# Substitutions in a minibinder against HD_2015

The target is the UPF0250 protein HD_2015 from Gammaproteobacteria.

Target sequence: MPQAINLKDLPQAKLKDLLEFPCAFTFKVVGIHREDLVEDVVAITQVHAKGDCNPRQQRSSKGTYNSVSIDIIAEHIDQIETLYLELAKITGVRMVL

Starting binder: SEKEVKINLILKIILQKFKKQGMSKKEIRKAMKKAYREIYKMITGKEISEDELEFKINLLLNQ

Computed backbone of the complex, before any changes:
């Protein structure tokens, strides 16, 4: 199939079957401007993943939000699910992508 | 929620495939909005609001 994606199949797939492990995975943590946001994101990430996470901060195109991107090598889907949930609990975080 | 995690993973997979296909930024945005509406409805049973759609797509593509 030259179409690489069948959208109707993806919602029915189990979460673990969407990715092959180990895999590189990048989280983008979007929140209000806070001086400690990067430190909080790194601290939570390091609880659940070993190694440098290469934190990168940028301001949204409209300037209302800041985002912090971090990288991991994910070994299991539970690791990704846990990080989504824990990163979302950080003060000032609006969304984790 | 588990549904939100699944939606995010699916959107990331789709975005990477569109980028590998060499689609323009305008084409990617249009295709991603269509995909998000469909995936959101299939997983949640609800229609996503246009405001939430625009907000998330802007953040996702501004990586």
């Amino acid at each position: 199939m030259p179409q690489a994606i069948n959208l109707k199949d993806l919602p029915q797939a189990k979460l673990k079957d969407l990715l092959e492990f180990p895999c590189a995975f990048t989280f983008k943590v979007v929140g209000i401007h806070r001086e400690d946001l990067v430190e909080d994101v790194v601290a939570i990430t390091q609880v659940h993943a070993k190694g440098d996470c290469n934190p990168r901060q940028q301001r949204s195109s409209k300037g209302t939000y800041n985002s912090v991107s971090i990288d991991i090598i994910a070994e299991h889907i539970d690791q990704i699910e846990t990080l989504y949930l824990e990163l979302a609990k950080i003060t000032g975080v609006r969304m984790v992508l | 929620s588990e549904k939100e995690v699944k939606i995010n993973l699916i959107l990331k997979i789709i975005l990477q495939k569109f980028k590998k296909q060499g689609m323009s930024k305008k084409e990617i945005r249009k295709a991603m909005k269509k995909a998000y509406r469909e995936i959101y409805k299939m997983i949640t049973g609800k229609e996503i609001s246009e405001d939430e759609l625009e907000f998330k797509i802007n953040l996702l593509l501004n990586q």

All structures and outcomes here come from computed predictions, not from measurements.

## 1. What happens when the binder takes Ile14 to Leu, Leu59 to Val and Gln63 to Asn?

Predicted binding is about the same, so the starting design remains the reference, the best so far on which each variant is built. Leu14 keeps target Leu7 and trades Leu10 for Ile5. Val59 retains the backbone hydrogen bond to target Lys28 and adds Tyr65 and Leu97 to its contact with Val30. Position 63 makes no lasting contact either way.

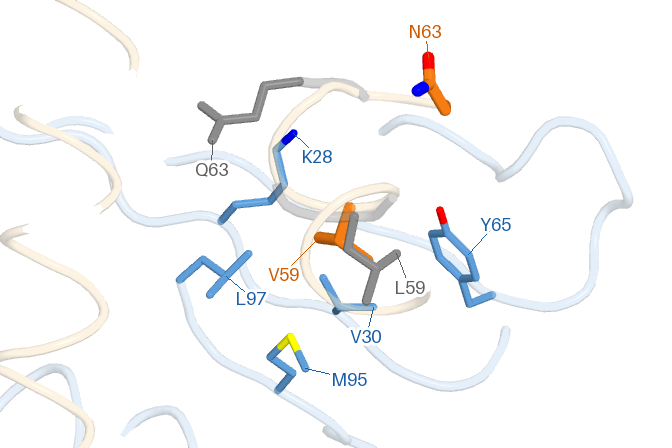
Leu59 to Val and Gln63 to Asn, old side chains gray and new ones orange, with target Lys28, Val30, Tyr65 and Leu97 in blue. In every panel, a dashed line is a polar contact in that particular model; some don't hold up in repeat predictions, and the text doesn't count them.

## 2. How do Lys12 to Trp, Lys56 to Tyr and Gln63 to Leu fare?

The variant comes out level in the prediction and is not kept. In binder helix 1, Lys12 hydrogen-bonds to target Tyr84 and the backbones of Thr26 and Leu97. Trp12 keeps only the Thr26 bond but lies against target Phe25, which may compensate. Tyr56 loses target Leu97, while the backbone of Leu63 bonds to target Ser61.

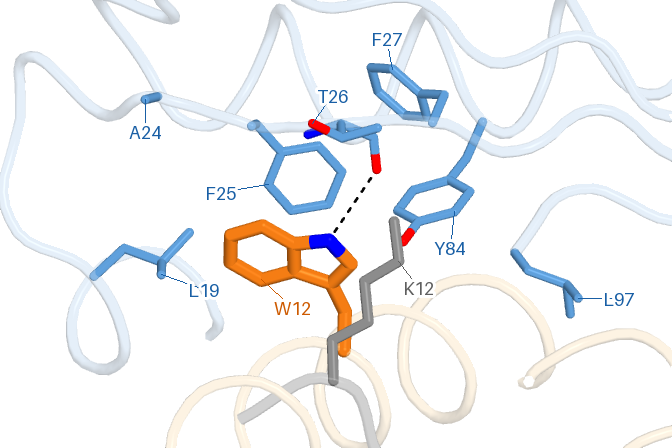
Lys12 to Trp, with target Phe25, Thr26, Tyr84 and Leu97.

## 3. What comes of Asn8 to Ile, Lys12 to Met and Phe55 to Ala?

Predicted binding is greatly reduced, and the reference stands. The model cannot place this binder reliably, so only the old contacts offer clues. Isoleucine and methionine cannot donate the side-chain hydrogen bonds that Asn8 and Lys12 offer the target backbone, and alanine lacks the ring that meets target Tyr65 and Met95. Any of these losses could matter.

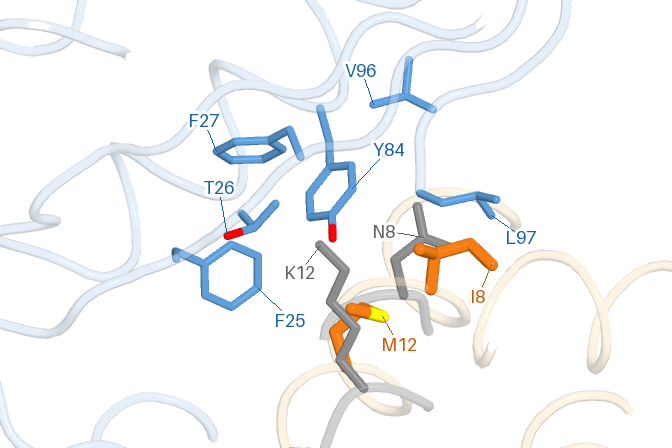
Asn8 to Ile and Lys12 to Met, with target Thr26, Tyr84, Val96 and Leu97.

## 4. What does Lys56 to Ala do alone?

It comes out behind in the prediction, so lysine stays. From binder helix 3, Lys56 rests on target Met95 and Leu97, and alanine holds neither. The long hydrocarbon stem of lysine probably supplies useful nonpolar contact in this design.

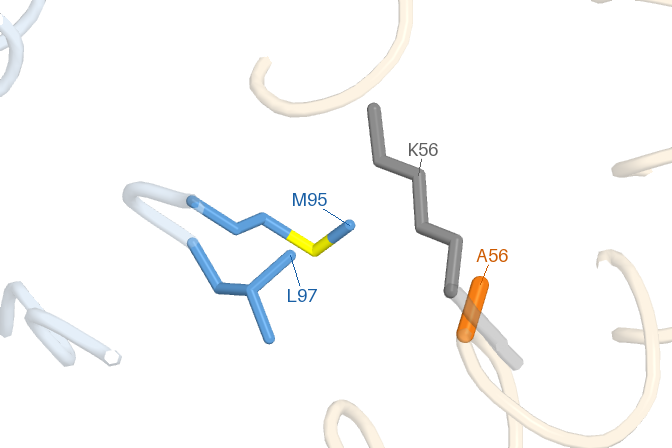
Lys56 to Ala, with target Met95 and Leu97.

## 5. What does Leu9 to Met do alone?

Predicted binding is improved, and this variant becomes the reference. In binder helix 1, Leu9 sits among target Leu15, Leu18, Leu19 and Phe25, whereas Met9 lies against Glu81 and Tyr84 on another target helix. The binder shifts, bringing its Val5 onto target Leu85 and its Ile10 onto target Leu15. The longer, more flexible side chain may let helix 1 settle into a better fit.

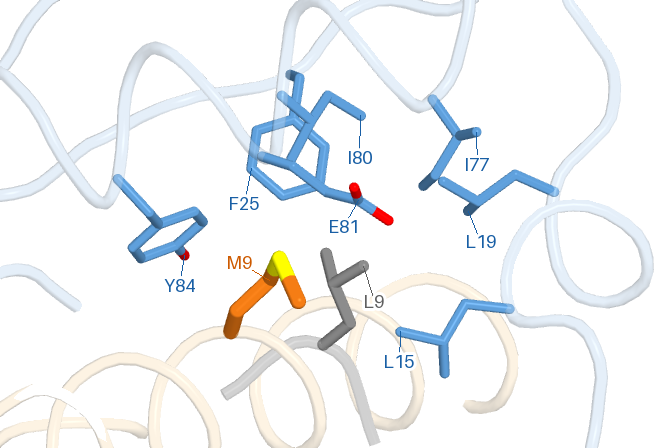
Leu9 to Met, with target Leu15, Leu19, Phe25, Glu81 and Tyr84.

## 6. How does the binder respond to Lys6 to Ile, Gln16 to Leu and Phe18 to Tyr?

It is more likely to bind, by the model, and all three helix 1 substitutions carry forward. Tyr18 keeps the contact with target Ile5, adds Ala4 and bonds to the Ile5 backbone, presumably through its hydroxyl. Leu16 gives up a bond to the backbone of target Ala24 but stays on Leu19 and Phe25, suitable partners for a nonpolar side chain. Position 6 only grazes the target before and after. No single substitution can take the credit.

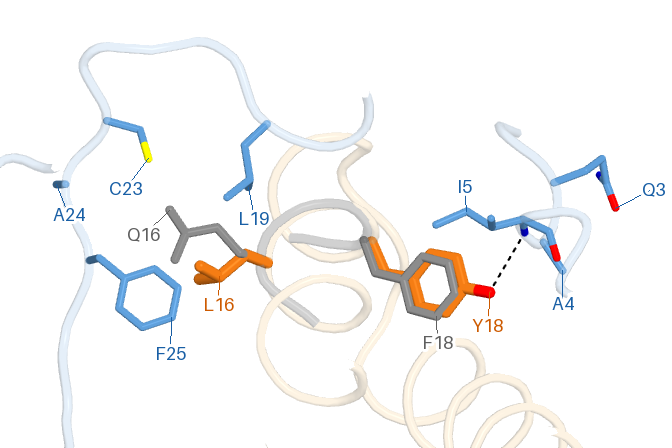
Gln16 to Leu and Phe18 to Tyr, with target Ala4, Ile5, Leu19 and Phe25.

## 7. What follows from Met9 to Asp, Lys20 to Tyr and Glu38 to Phe?

The variant falls far behind in the prediction and is dropped, with no dependable structure of the complex. In the reference, Met9 nestles against target Ile80, Glu81 and Tyr84, Glu38 meets target Leu7, and Lys20 has no regular partner. A negative charge in a largely nonpolar site beside target Glu81 is a plausible cause, though it is not tested alone.

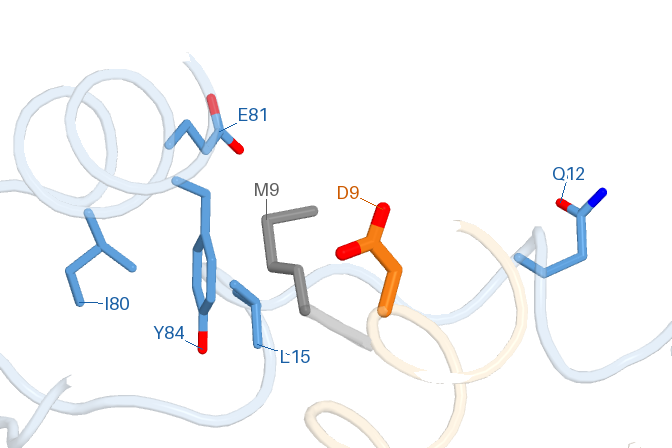
Met9 to Asp, with target Ile80, Glu81 and Tyr84.

## 8. What about Ala31 to Gln, Glu38 to Lys and Leu60 to Met?

Predicted binding is essentially unchanged, and the reference is retained. In binder helix 2, position 31 stays off the target, and Lys38 loses the contact with target Leu7. Position 60 still only brushes target Leu97. The binder shifts, and contacts gained elsewhere appear to balance those lost.

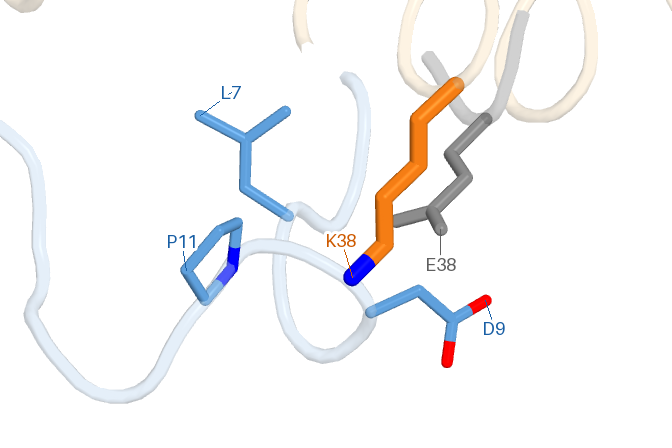
Glu38 to Lys, with target Leu7, Asp9 and Pro11.

## 9. Where do Tyr18 to Phe, Met23 to Gln and Leu59 to Glu lead?

By the model, this variant is less likely to bind, and it is set aside. Phe18, lacking the hydroxyl, lets go of target Ala4 and Ile5. Glu59 leaves target Met95 for a salt bridge with Lys28 and hydrogen bonds with Ser61, while binder position 23 remains unengaged. The new polar contacts seem not to repay the losses, perhaps because water competes for such groups.

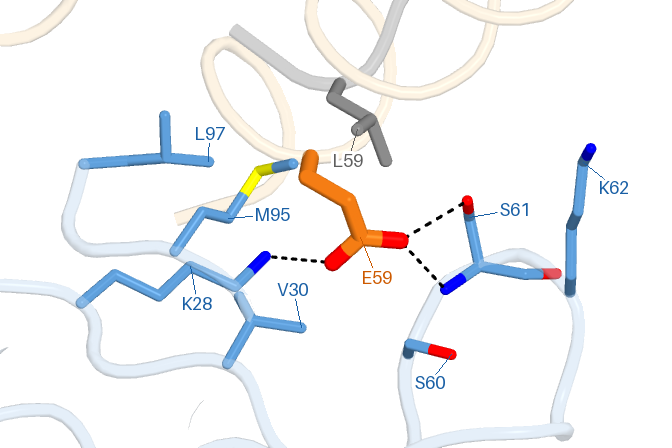
Leu59 to Glu, with target Lys28, Ser60, Ser61 and Met95.

## 10. What is the effect of Ile10 to Thr, Glu27 to Arg and Ala35 to Gln?

Predicted binding is reduced, so the reference holds. Ile10 sits against target Leu15, which the smaller, more polar threonine only skims. Neither new helix 2 residue engages the target. Poorer nonpolar packing is a likely explanation, since Tyr18 also loses packing against target Ile5, as does Leu59 against target Met95.

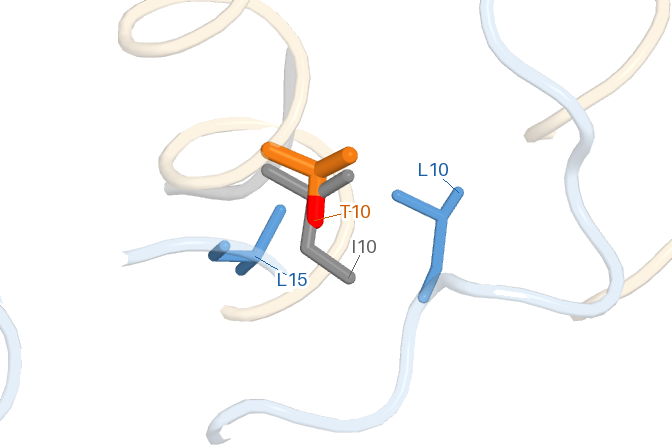
Ile10 to Thr, with target Leu10 and Leu15.

## 11. How does Gln21 to Glu compare?

The prediction is about even, and glutamine stays. Either side chain at this helix 1 position scarcely reaches target Gln3, so the added charge probably has little to act on.

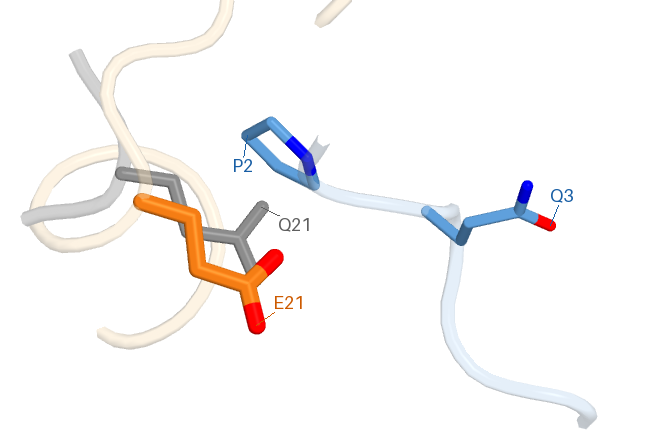
Gln21 to Glu, with target Pro2 and Gln3.

## 12. What happens with Met9 to Ser, Lys20 to Leu and Leu60 to Ile?

The variant comes out behind in the prediction and is not adopted. Ser9 keeps target Tyr84 but loses Ile80 and Glu81, while Leu20 and Ile60 make only glancing contacts. Like the aspartate variant, this suggests that binder position 9 needs a long, nonpolar side chain.

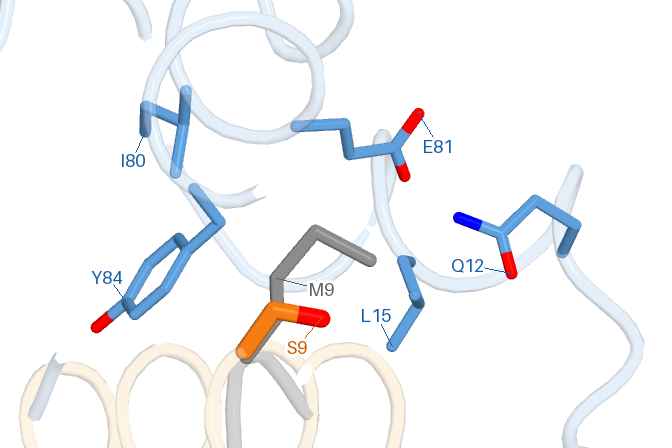
Met9 to Ser, with target Ile80, Glu81 and Tyr84.

## 13. What comes of Ile14 to Val, Lys17 to Asn and Glu38 to Arg?

Together they come out ahead in the prediction, giving a new reference. Val14 and Asn17 both preserve contact with target Ile5, and Asn17 also meets target Leu18 and hydrogen-bonds to its backbone. Arg38 loses touch with target Leu7. The short amide finding a backbone partner may explain the gain, but its share is not isolated.

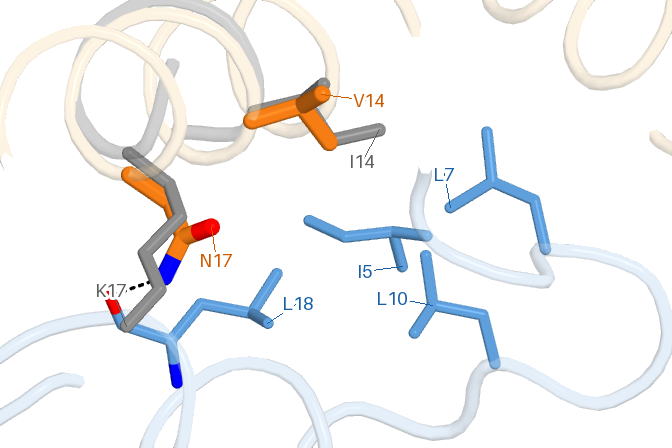
Ile14 to Val and Lys17 to Asn, with target Ile5, Leu7 and Leu18.

## 14. How do Ile6 to Asn, Tyr18 to Arg and Lys56 to Arg fare?

They reduce predicted binding, and none is kept. Arg18 loses the tyrosine's hold on target Ala4 and Ile5, including the backbone bond. Position 6 stays marginal, position 56 moves from target Leu97 to Met95, and the binder shifts. A flexible, charged side chain seems a poor substitute for tyrosine against this target loop.

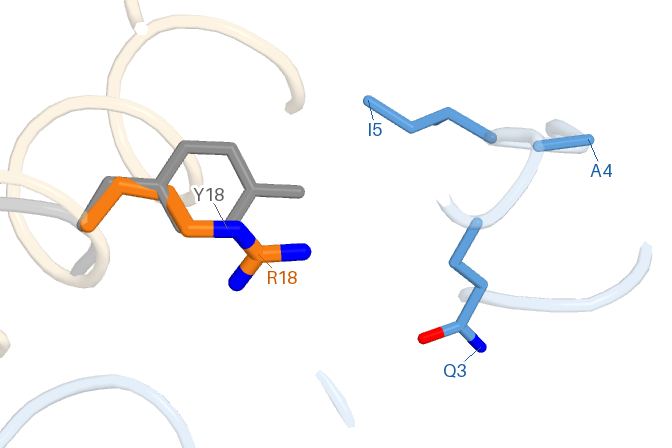
Tyr18 to Arg, with target Gln3, Ala4 and Ile5.

## 15. What follows from Leu16 to Ile, Asn17 to Val and Tyr18 to Trp?

The model rates this binder less likely to bind, leaving the reference in place. Ile16 keeps target Phe25 but loses Leu19. Val17 still touches target Leu18, and Trp18 target Ile5, yet both hydrogen bonds to the target backbone disappear. Nonpolar bulk alone appears insufficient along this stretch of helix 1.

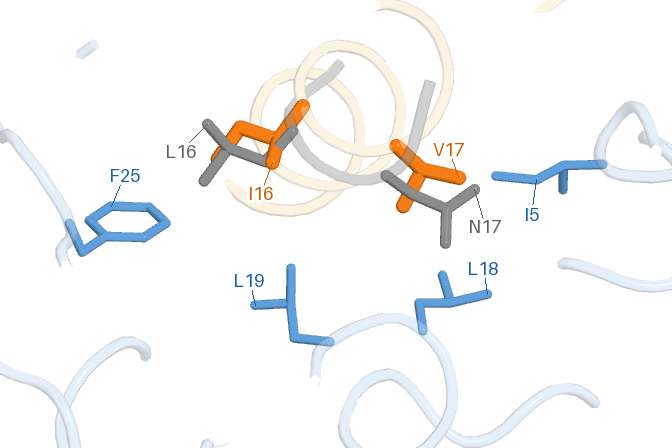
Leu16 to Ile and Asn17 to Val, with target Ile5, Leu18, Leu19 and Phe25.

## 16. What about Glu2 to Thr, Ile10 to Val and Lys56 to Ser?

Predicted binding hardly moves, and the reference stays. Val10 maintains the nonpolar contact with target Leu15, while Thr2 loosens the one with target Leu85. Ser56 loses target Leu97 with no evident net cost, unlike the earlier alanine, so the value of Lys56 may depend on the rest of the design.

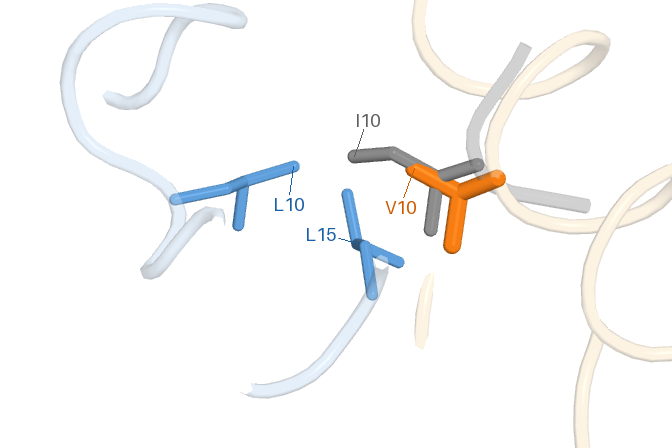
Ile10 to Val, with target Leu10 and Leu15.

## 17. Where do Glu2 to Met, Ile6 to His and Gln21 to Ile lead?

This variant trails the reference in the prediction and is discarded. Met2 stays on target Leu85, and His6 gains a hydrogen bond to target Glu81. Ile21 meets target Pro2 but forfeits the bond that Gln21 makes, in this reference, to the backbone of target Gln3. Binder Asn17 also loses its bond to target Leu18, and these two losses may outweigh the gains.

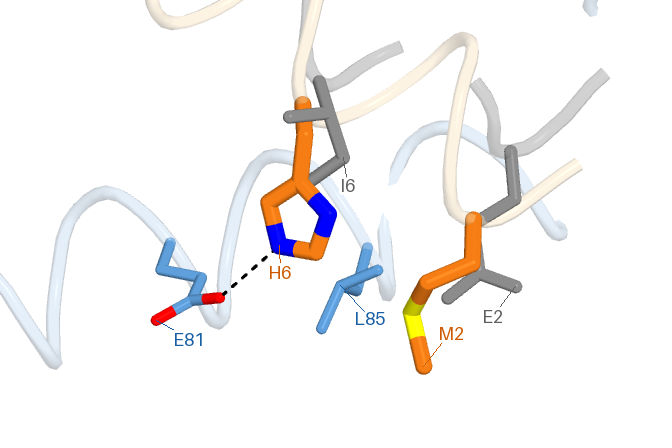
Glu2 to Met and Ile6 to His, with target Glu81 and Leu85.

## 18. What is the effect of Ile10 to Gly, Lys20 to Met and Leu60 to Val?

Predicted binding drops sharply, so the reference remains. Gly10 has no side chain to set against target Leu15, and glycine also tends to destabilize helices. Either effect could contribute. Met20 gains firmer contact with target Leu19, while Val60 loses a faint one with target Leu97.

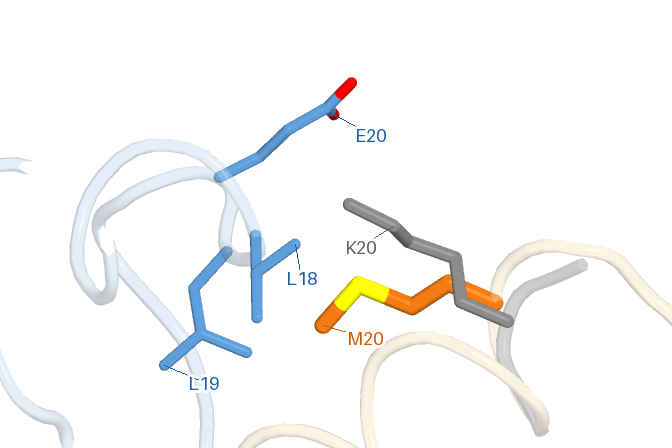
Lys20 to Met, with target Leu18, Leu19 and Glu20.

## Which design is best overall, and what does this target want?

Variant 13 is the best, far ahead of the start in the prediction and with a confidently modelled interface. It carries Lys6 to Ile, Leu9 to Met, Ile14 to Val, Gln16 to Leu, Lys17 to Asn, Phe18 to Tyr and Glu38 to Arg.

Final binder: SEKEVIINMILKIVLLNYKKQGMSKKEIRKAMKKAYRRIYKMITGKEISEDELEFKINLLLNQ

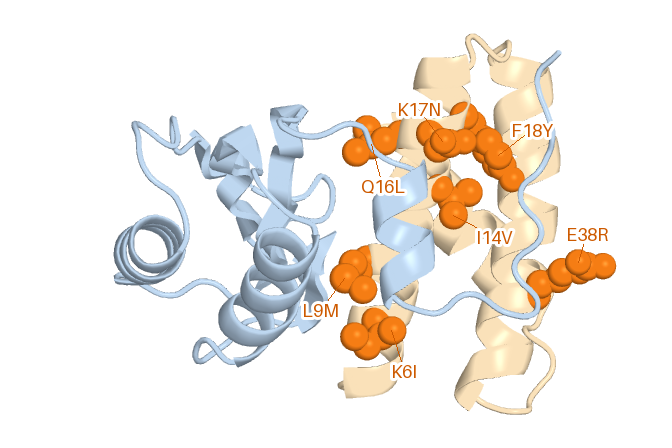
The final complex, with the target pale blue, the binder pale orange and side chains that differ from the start as orange spheres.

The predictions favor an interface carried by a nonpolar face of binder helix 1. Val5 and Met9 cover the target helix around Tyr84, and methionine is the only gain shown by a lone substitution. Position 10 suits isoleucine or valine against target Leu15. Ile13, Val14 and Leu16 extend this face across target Ile5, Leu15, Leu18, Leu19 and Phe25.

They also favor polar side chains that hydrogen-bond to the target backbone: binder Asn8, Lys12, Asn17, Tyr18 and Gln21 reach target Val96, Thr26, Leu18, Ile5 and Gln3, respectively. From helix 3, Lys56 and Leu59 add nonpolar support around target Met95 and Leu97.

What to avoid is inferred from combined substitutions. The predictions disfavor small polar or charged residues at binder position 9, threonine or glycine at 10, replacing Tyr18, and trading side chains that bond to the target backbone for nonpolar ones at several positions at once.